Interviewer: The target is homoserine dehydrogenase from Pseudomonadota: MEQQNIAIIGLGRVGAVFLERLLQLDKHGINIVCVAELKETSGRLLAQDNEVKIVDLAEMITISNEIEIIFDFTGDDKTRKTLRDKLALVNNHYTIVAPENIAKIIWAVMGNQIPFPDFHNEKGY

The starting binder is a nanobody: QVQLVETGGGLVQPGGSLRLSCTASGFTFSENSMTWYRQAPGKQRELVAVIYAGPDRTNYTDSVRGRFTISRDNTKNMVYLQMNSLKPEDTAVYYCNVLGSASWGQGTQVTVSS

Predicted complex (target, then binder):
């Protein structure tokens, strides 16, 4: 069966909910290759409990050939730019770094009635 | 709109116990994971415990593991934090929240002092 191989960066709020929903889906063909979270957030604890591989950004780039989409839920534009630049440096032109508006769409589709976090001047966690 | 009301805080001696309660509204409670955070004066808000939606799975930060127990009652839209073997370093304002929300309640003060 064809798998959609993804990675998630940022597991504080939106990313934590996203990870939780994905782990509840048994039959949709989504494979979580790895996740990255620097802080002891509920999402990081969830990843540990479910044996989801936790990496830093450098390691994520090293294995990026196995990843079709990287979802960036940090709310940090510099992180997204760094990812795209590093992927280009390793000649990876096929891994997609999801733009910020995808996070808003995913949040809406998840249907949890909780407003999308807005952290213009604060890091989301 | 998410609304969170924390109660049950107070002054307690070291080694004592408290049970915090949180009433939540503005979202489908049973389908969402709930958290407890705390914030000591001059410190950043830090995660304490989480109770996930679905099968009752819980997790805790190392500083409280074995002493605190998070639980929920989906019929009453309530989440609880049972705090045992309290230490002075547990002194903080405690907040509940729903996973994914940036909205906070007033919190409830817990003070552990001789």
């Amino acid at each position: 069966m064809e798998q959609q191989n993804i990675a998630i960066i940022g597991l504080g709020r939106v990313g934590a909910v996203f990870l939780e929903r994905l782990l509840q889906l048994d039959k949709h063909g989504i494979n979580i290759v790895c996740v990255a979270e620097l802080k002891e957030t509920s999402g990081r604890l969830l990843a540990q409990d479910n044996e989801v591989k936790i990496v830093d950004l450098a390691e994520m780039i090293t294995i990026s050939n196995e990843i079709e989409i990287i979802f960036d839920f940090t709310g940090d534009d510099k992180t997204r730019k760094t990812l795209r630049d590093k992927l280009a440096l390793v000649n990876n032109h096929y891994t997609i770094v999801a733009p910020e508006n995808i996070a808003k769409i995913i949040w809406a589709v998840m249907g949890n009635q909780i407003p999308f976090p807005d952290f213009h001047n604060e890091k989301g966690y | 709109q998410v609304q969170l009301v924390e109660t049950g805080g107070g002054l307690v001696q070291p080694g004592g116990s408290l049970r915090l309660s949180c009433t939540a509204s503005g979202f489908t409670f049973s389908e969402n994971s709930m958290t407890w955070y705390r914030q000591a004066p001059g410190k950043q808000r830090e995660l304490v415990a989480v109770i996930y939606a679905g099968p009752d799975r819980t997790n805790y930060t190392d500083s409280v593991r074995g002493r605190f127990t998070i639980s929920r009652d989906n019929t009453k839209n309530m989440v609880y934090l049972q705090m045992n073997s309290l230490k002075p370093e547990d002194t903080a304002v405690y907040y509940c929240n729903v996973l994914g929300s940036a909205s906070w309640g007033q919190g409830t003060q817990v003070t552990v002092s001789s």

How does it sit?

Designer: Numbering each chain sequentially, S33 in CDR1 hydrogen-bonds to target E20. CDR2 and nearby framework lie along target residues E40 to D49, while CDR3 rests V98 on target I114 and L99 on target A16 and V17. All structures and binding outcomes here are computed rather than measured.

Interviewer: Would you keep N32Y/Y52F or drop it?

Designer: N32 grazes target R21, N112 and I114; Y52 rests on target L46 and hydrogen-bonds to that helix's backbone. Keep it; predicted binding improves, making this the current lead. Y32 lies against target Q113 and I114 and bonds to the Q113 backbone, F52 retains its L46 contact, and binder R57 gains a salt bridge to target D49. The ring at 32 may anchor CDR1, though neither substitution is tested alone.

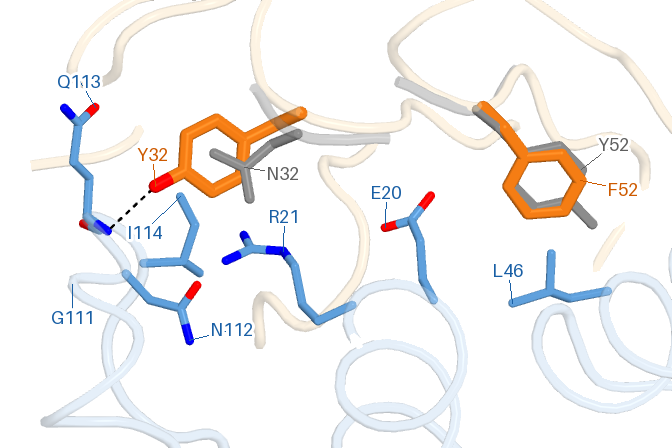
N32Y/Y52F near target L46, Q113 and I114, with old side chains gray, new ones orange and target residues blue. Here and below, any dashes link polar atoms that lie close in one sampled model; the text counts only contacts that most of the models share.

Interviewer: Does the binder attach better after Y32R/G100P?

Designer: Y32 holds target Q113 and I114; G100 skims target R13, V17, W107 and the I114 loop. No, it is predicted to attach less well. Proline adds packing, but R32 gives up the tyrosine's contacts and sits near target R21, where the positive charges probably repel.

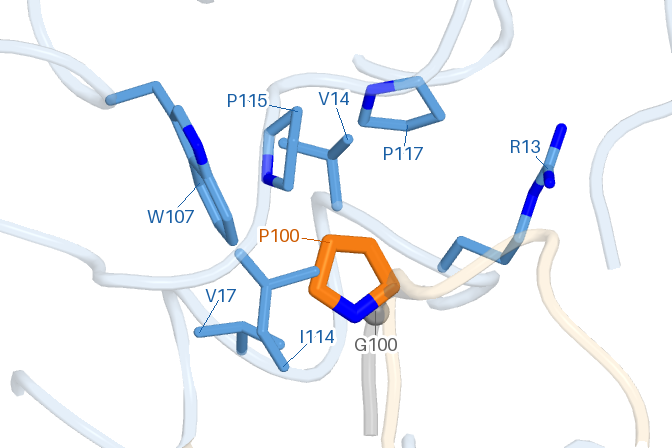
G100P among target R13, W107, I114 and P117.

Interviewer: Any binding benefit from S33Y/N59M?

Designer: S33 bonds to target E20, and N59 to the backbone of target L45. None; it is a large predicted liability. No reliable pose emerges, so I can only infer that these small hydrogen-bonding side chains fit better.

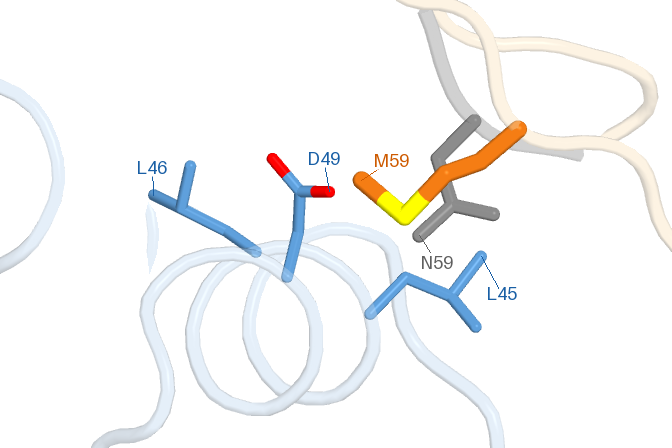
N59M beside target L45, L46 and D49.

Interviewer: Would T28H/S33H disrupt binding?

Designer: T28 hydrogen-bonds to target Q113, and S33 to target E20. Yes, predicted binding is severely disrupted. The placement is uncertain, but histidine may be too bulky to replace either hydroxyl group.

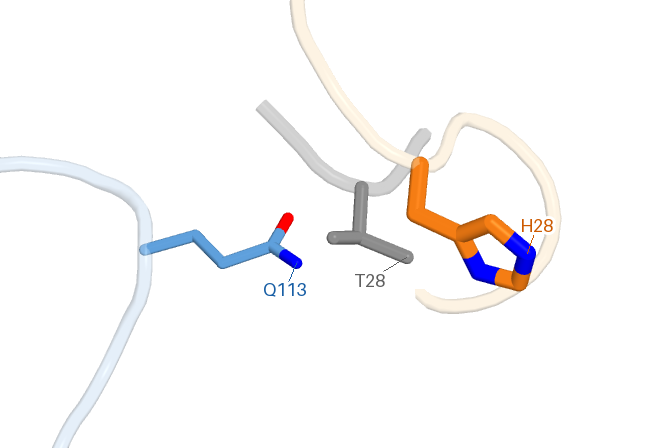
T28H beside target Q113.

Interviewer: Keep or drop F52H/G100Y?

Designer: F52 leans on target L46, and G100 lies lightly against target V17 and W107. Drop it; modelled binding suffers greatly, leaving no trustworthy contacts. Histidine may suit the leucine poorly, or tyrosine may crowd CDR3.

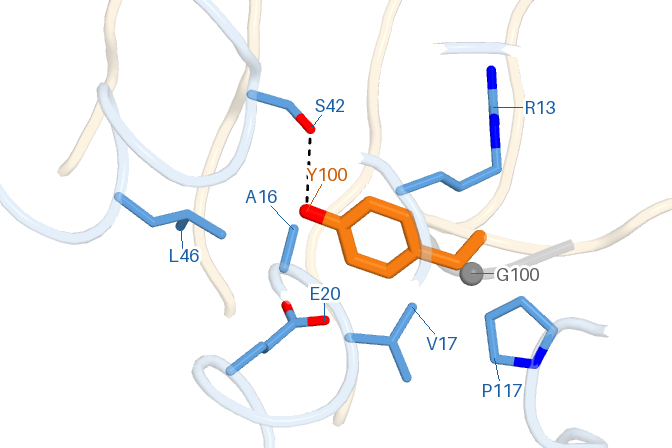
G100Y near target R13, V17 and E20.

Interviewer: Does G100E alone make it attach better?

Designer: This replaces the same lightly touching glycine. No, predicted attachment is far weaker, with no settled pose. Position 100 probably needs glycine's tiny size or backbone freedom.

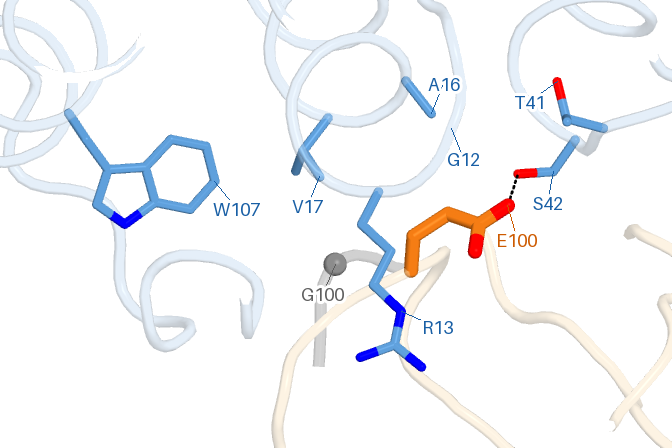
G100E near target R13, V17 and W107.

Interviewer: Is there any benefit from Y32S/R57K?

Designer: Y32 covers target Q113 and I114, while R57 pairs with target D49 and bonds to target N50. None; it is a predicted liability, and the pose is unresolved. Serine lacks the ring, and lysine keeps the charge but may not reproduce arginine's hydrogen bonds.

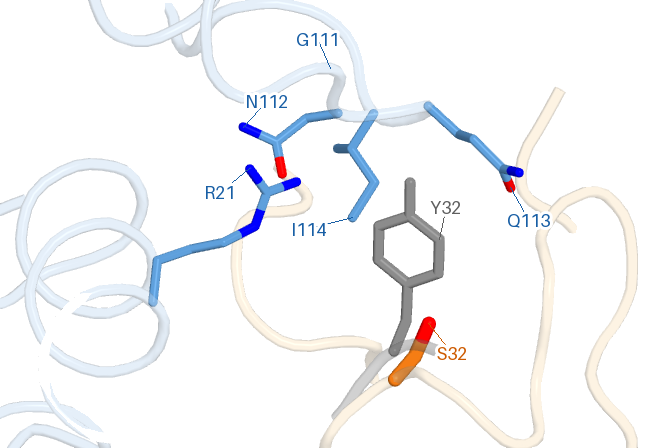
Y32S near target R21, Q113 and I114.

Interviewer: Would T28I/N97K disrupt binding?

Designer: T28 bonds to target Q113; N97 has no steady target partner. Yes, binding is expected to weaken. Without a dependable pose, the lost hydroxyl and a disturbed CDR3 base are both only possibilities.

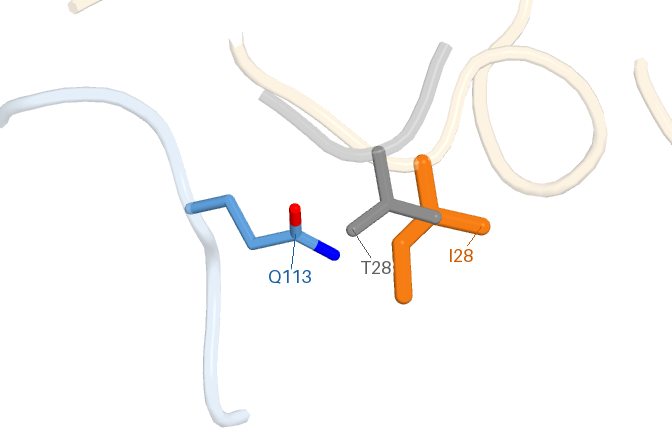
T28I beside target Q113.

Interviewer: Would you keep V98I/L99T?

Designer: V98 meets target I114, and L99 meets target A16 and V17. Drop it; computed binding suffers badly. The arrangement is unclear, though threonine may be too short and polar for that helix face.

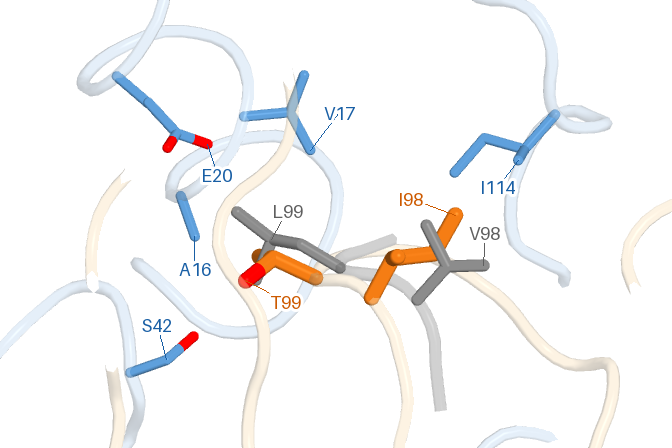
V98I/L99T near target A16, V17 and I114.

Interviewer: Is attachment better with S33N/L99Y?

Designer: Both original residues face one target helix, S33 at its E20 and L99 at its A16 and V17. No, it is predicted to be much worse, with no convincing pose. Either larger side chain might fit that helix poorly.

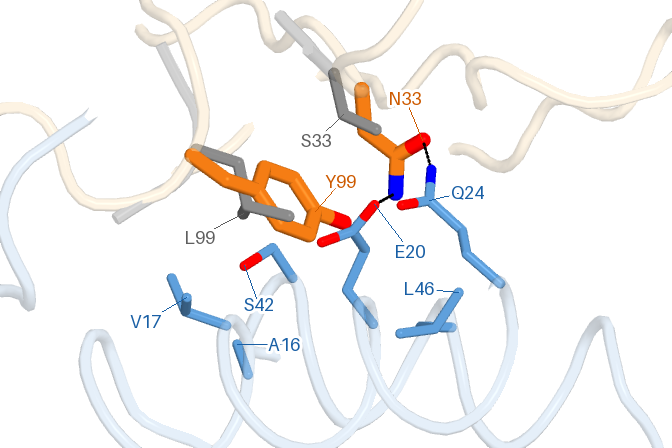
S33N/L99Y near target A16, V17 and E20.

Interviewer: Any benefit from F52L/R57V?

Designer: F52 touches target L46, and R57 engages target D49 and N50. None; the predicted loss is large. New contacts are uncertain, but valine cannot form the salt bridge, and leucine offers less packing surface.

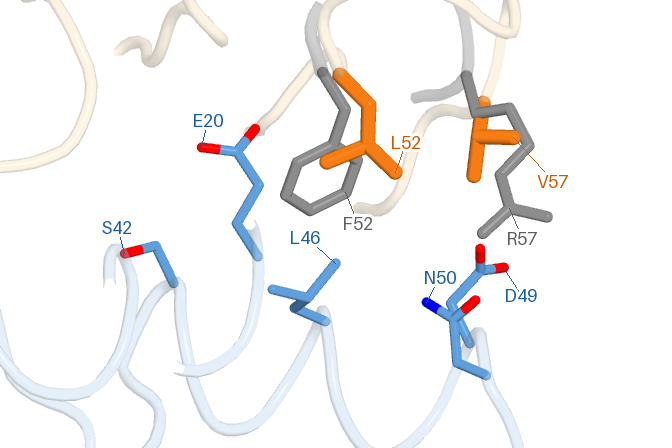
F52L/R57V near target L46, D49 and N50.

Interviewer: Would L99M disrupt binding?

Designer: L99 sits on target A16 and V17. No, it greatly enhances predicted binding and joins the current lead. M99 contacts target A16, E20 and S42, and binder F52 now also touches target D49. The flexible, unbranched chain apparently spans both helices in a way leucine cannot.

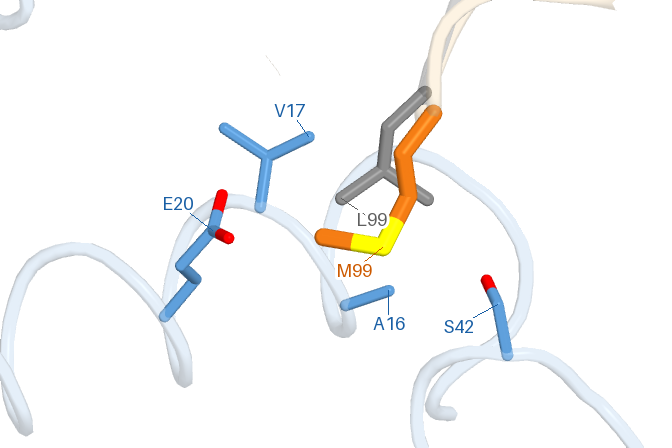
L99M among target A16, V17, E20 and S42.

Interviewer: Keep or drop N59F?

Designer: N59 rests against target L45 and bonds to its backbone. Drop it; predicted binding falls sharply, and no clear pose remains. Phenylalanine cannot make that hydrogen bond and may be too large.

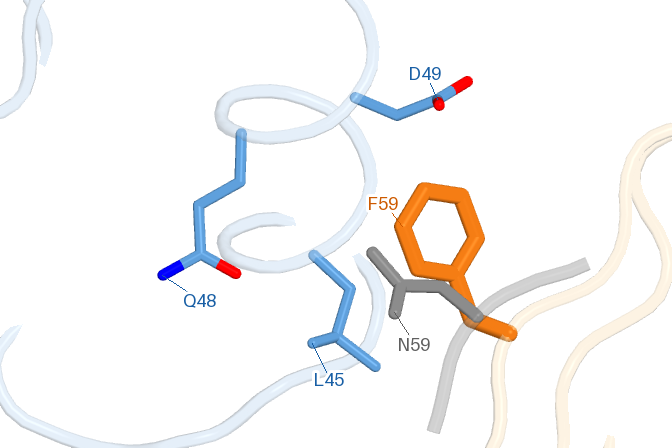
N59F near target L45, Q48 and D49.

Interviewer: Does V98F/G100N attach better?

Designer: V98 contacts target I114, and G100 brushes target V17 and W107. No, far less well in the prediction. The geometry is unreliable, but both substitutions add bulk where room seems scarce.

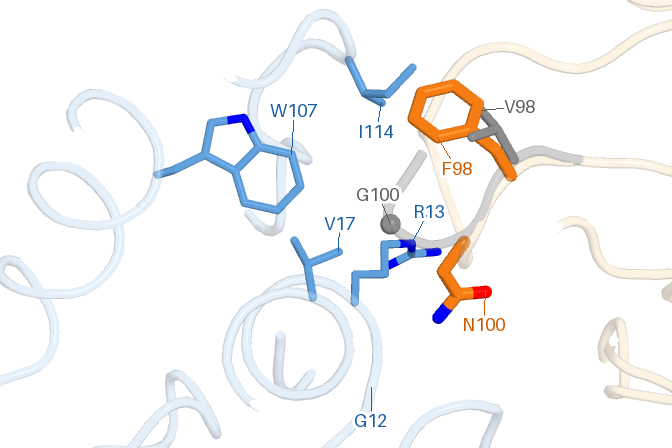
V98F/G100N laid onto the earlier design's pose, near target V17, W107 and I114.

Interviewer: Any benefit from T58S/A102D?

Designer: T58 just reaches target D49; A102 lies against target R13 and P117. Yes, a predicted benefit, and both enter the current lead. D102 keeps the proline contact, forms a salt bridge with target R13 and bonds to the backbone of target D118. S58 changes little. The charge pairing is a plausible reason, but this trial doesn't separate the two substitutions.

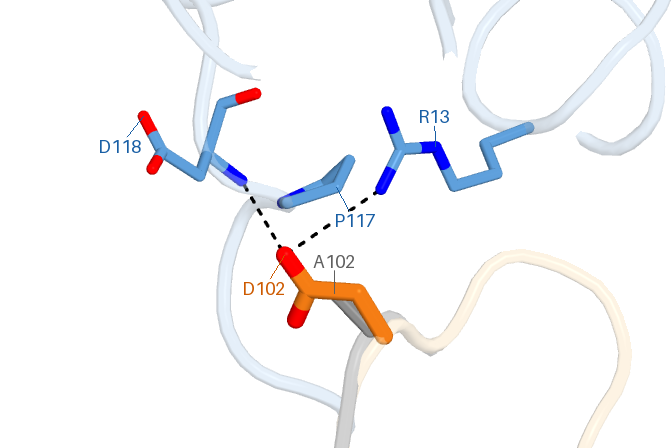
A102D beside target R13, P117 and D118.

Interviewer: Would G100Q disrupt binding?

Designer: G100 skims target R13, V17, W107 and P117. Yes, modelled binding is heavily disrupted, without a credible pose. That again suggests a side chain is unwelcome here.

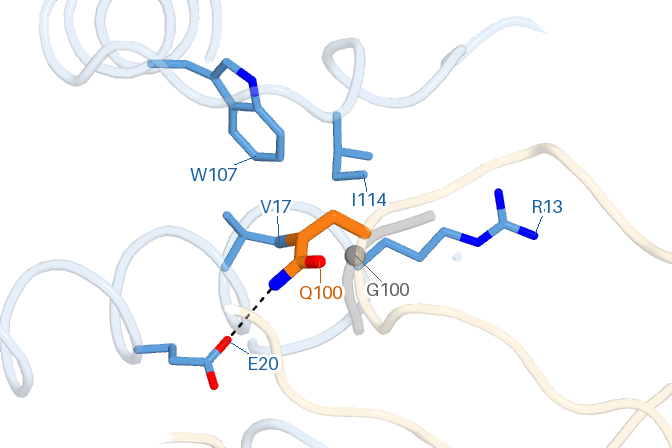
G100Q near target R13, V17 and W107.

Interviewer: Would you keep Y32L/D102E?

Designer: Y32 holds target Q113, and D102 engages target R13, P117 and D118. Drop it; predicted binding is much poorer. E102 retains the salt bridge, but L32 hardly reaches target Q113, and both hydrogen bonds to the target backbone disappear. Matching charge and general greasiness appears insufficient.

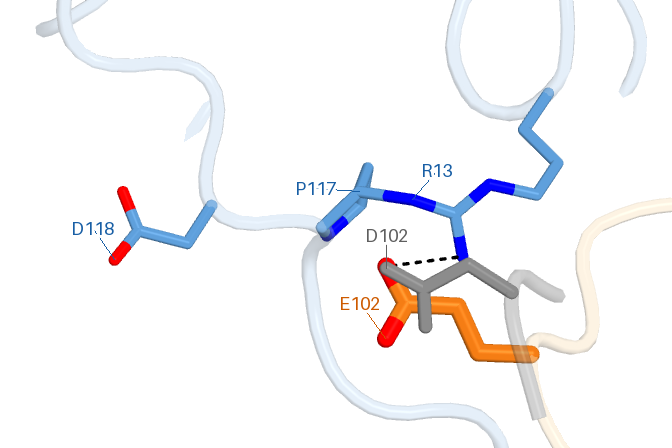
D102E beside target R13, P117 and D118.

Interviewer: Does it attach better after E31L/G54I?

Designer: E31 grazes target Q113, and G54 has no consistent partner. No, predicted attachment is about as before, so the current lead stays. Binder R57 gains a bond to the backbone of target D49, but both new side chains remain peripheral, which probably explains the tolerance.

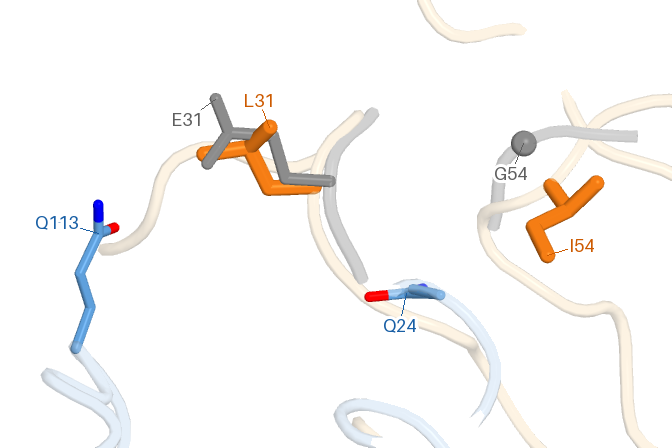
E31L/G54I with target Q24 and Q113.

Interviewer: Which design is best overall?

Designer: N32Y/Y52F/T58S/L99M/A102D, with a confidently modelled interface and far better predicted binding than the start: QVQLVETGGGLVQPGGSLRLSCTASGFTFSEYSMTWYRQAPGKQRELVAVIFAGPDRSNYTDSVRGRFTISRDNTKNMVYLQMNSLKPEDTAVYYCNVMGSDSWGQGTQVTVSS

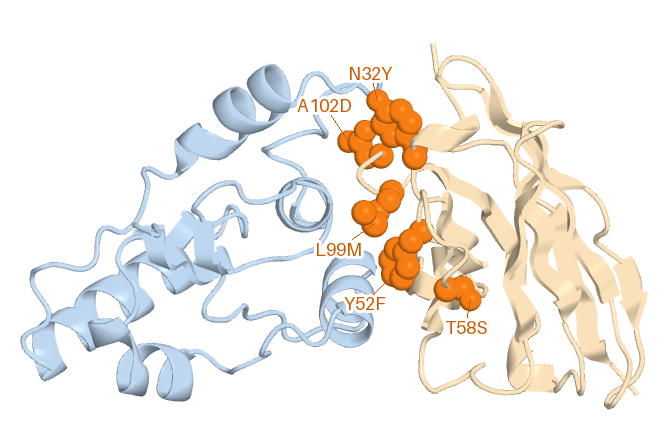
The final complex, target pale blue and binder pale orange, with side chains changed from the start as orange spheres.

Interviewer: What does this target want from a binder?

Designer: The predictions most clearly favor methionine at binder position 99, reaching between two target helices, with glycine at 100 and asparagine at 59. Along the target's Q113 to D118 loop, they favor binder T28, Y32, V98 and D102, the last also pairing with target R13. Small, polar S33 suits target E20, aromatic F52 suits target L46, and positive R57 complements target D49, though these preferences and those along the loop rest on paired substitutions.

They argue against replacing G100, adding bulk at 33 or 59, or putting positive charge at 32 near target R21. Even conservative swaps look risky when they give up a hydrogen bond to the target's backbone.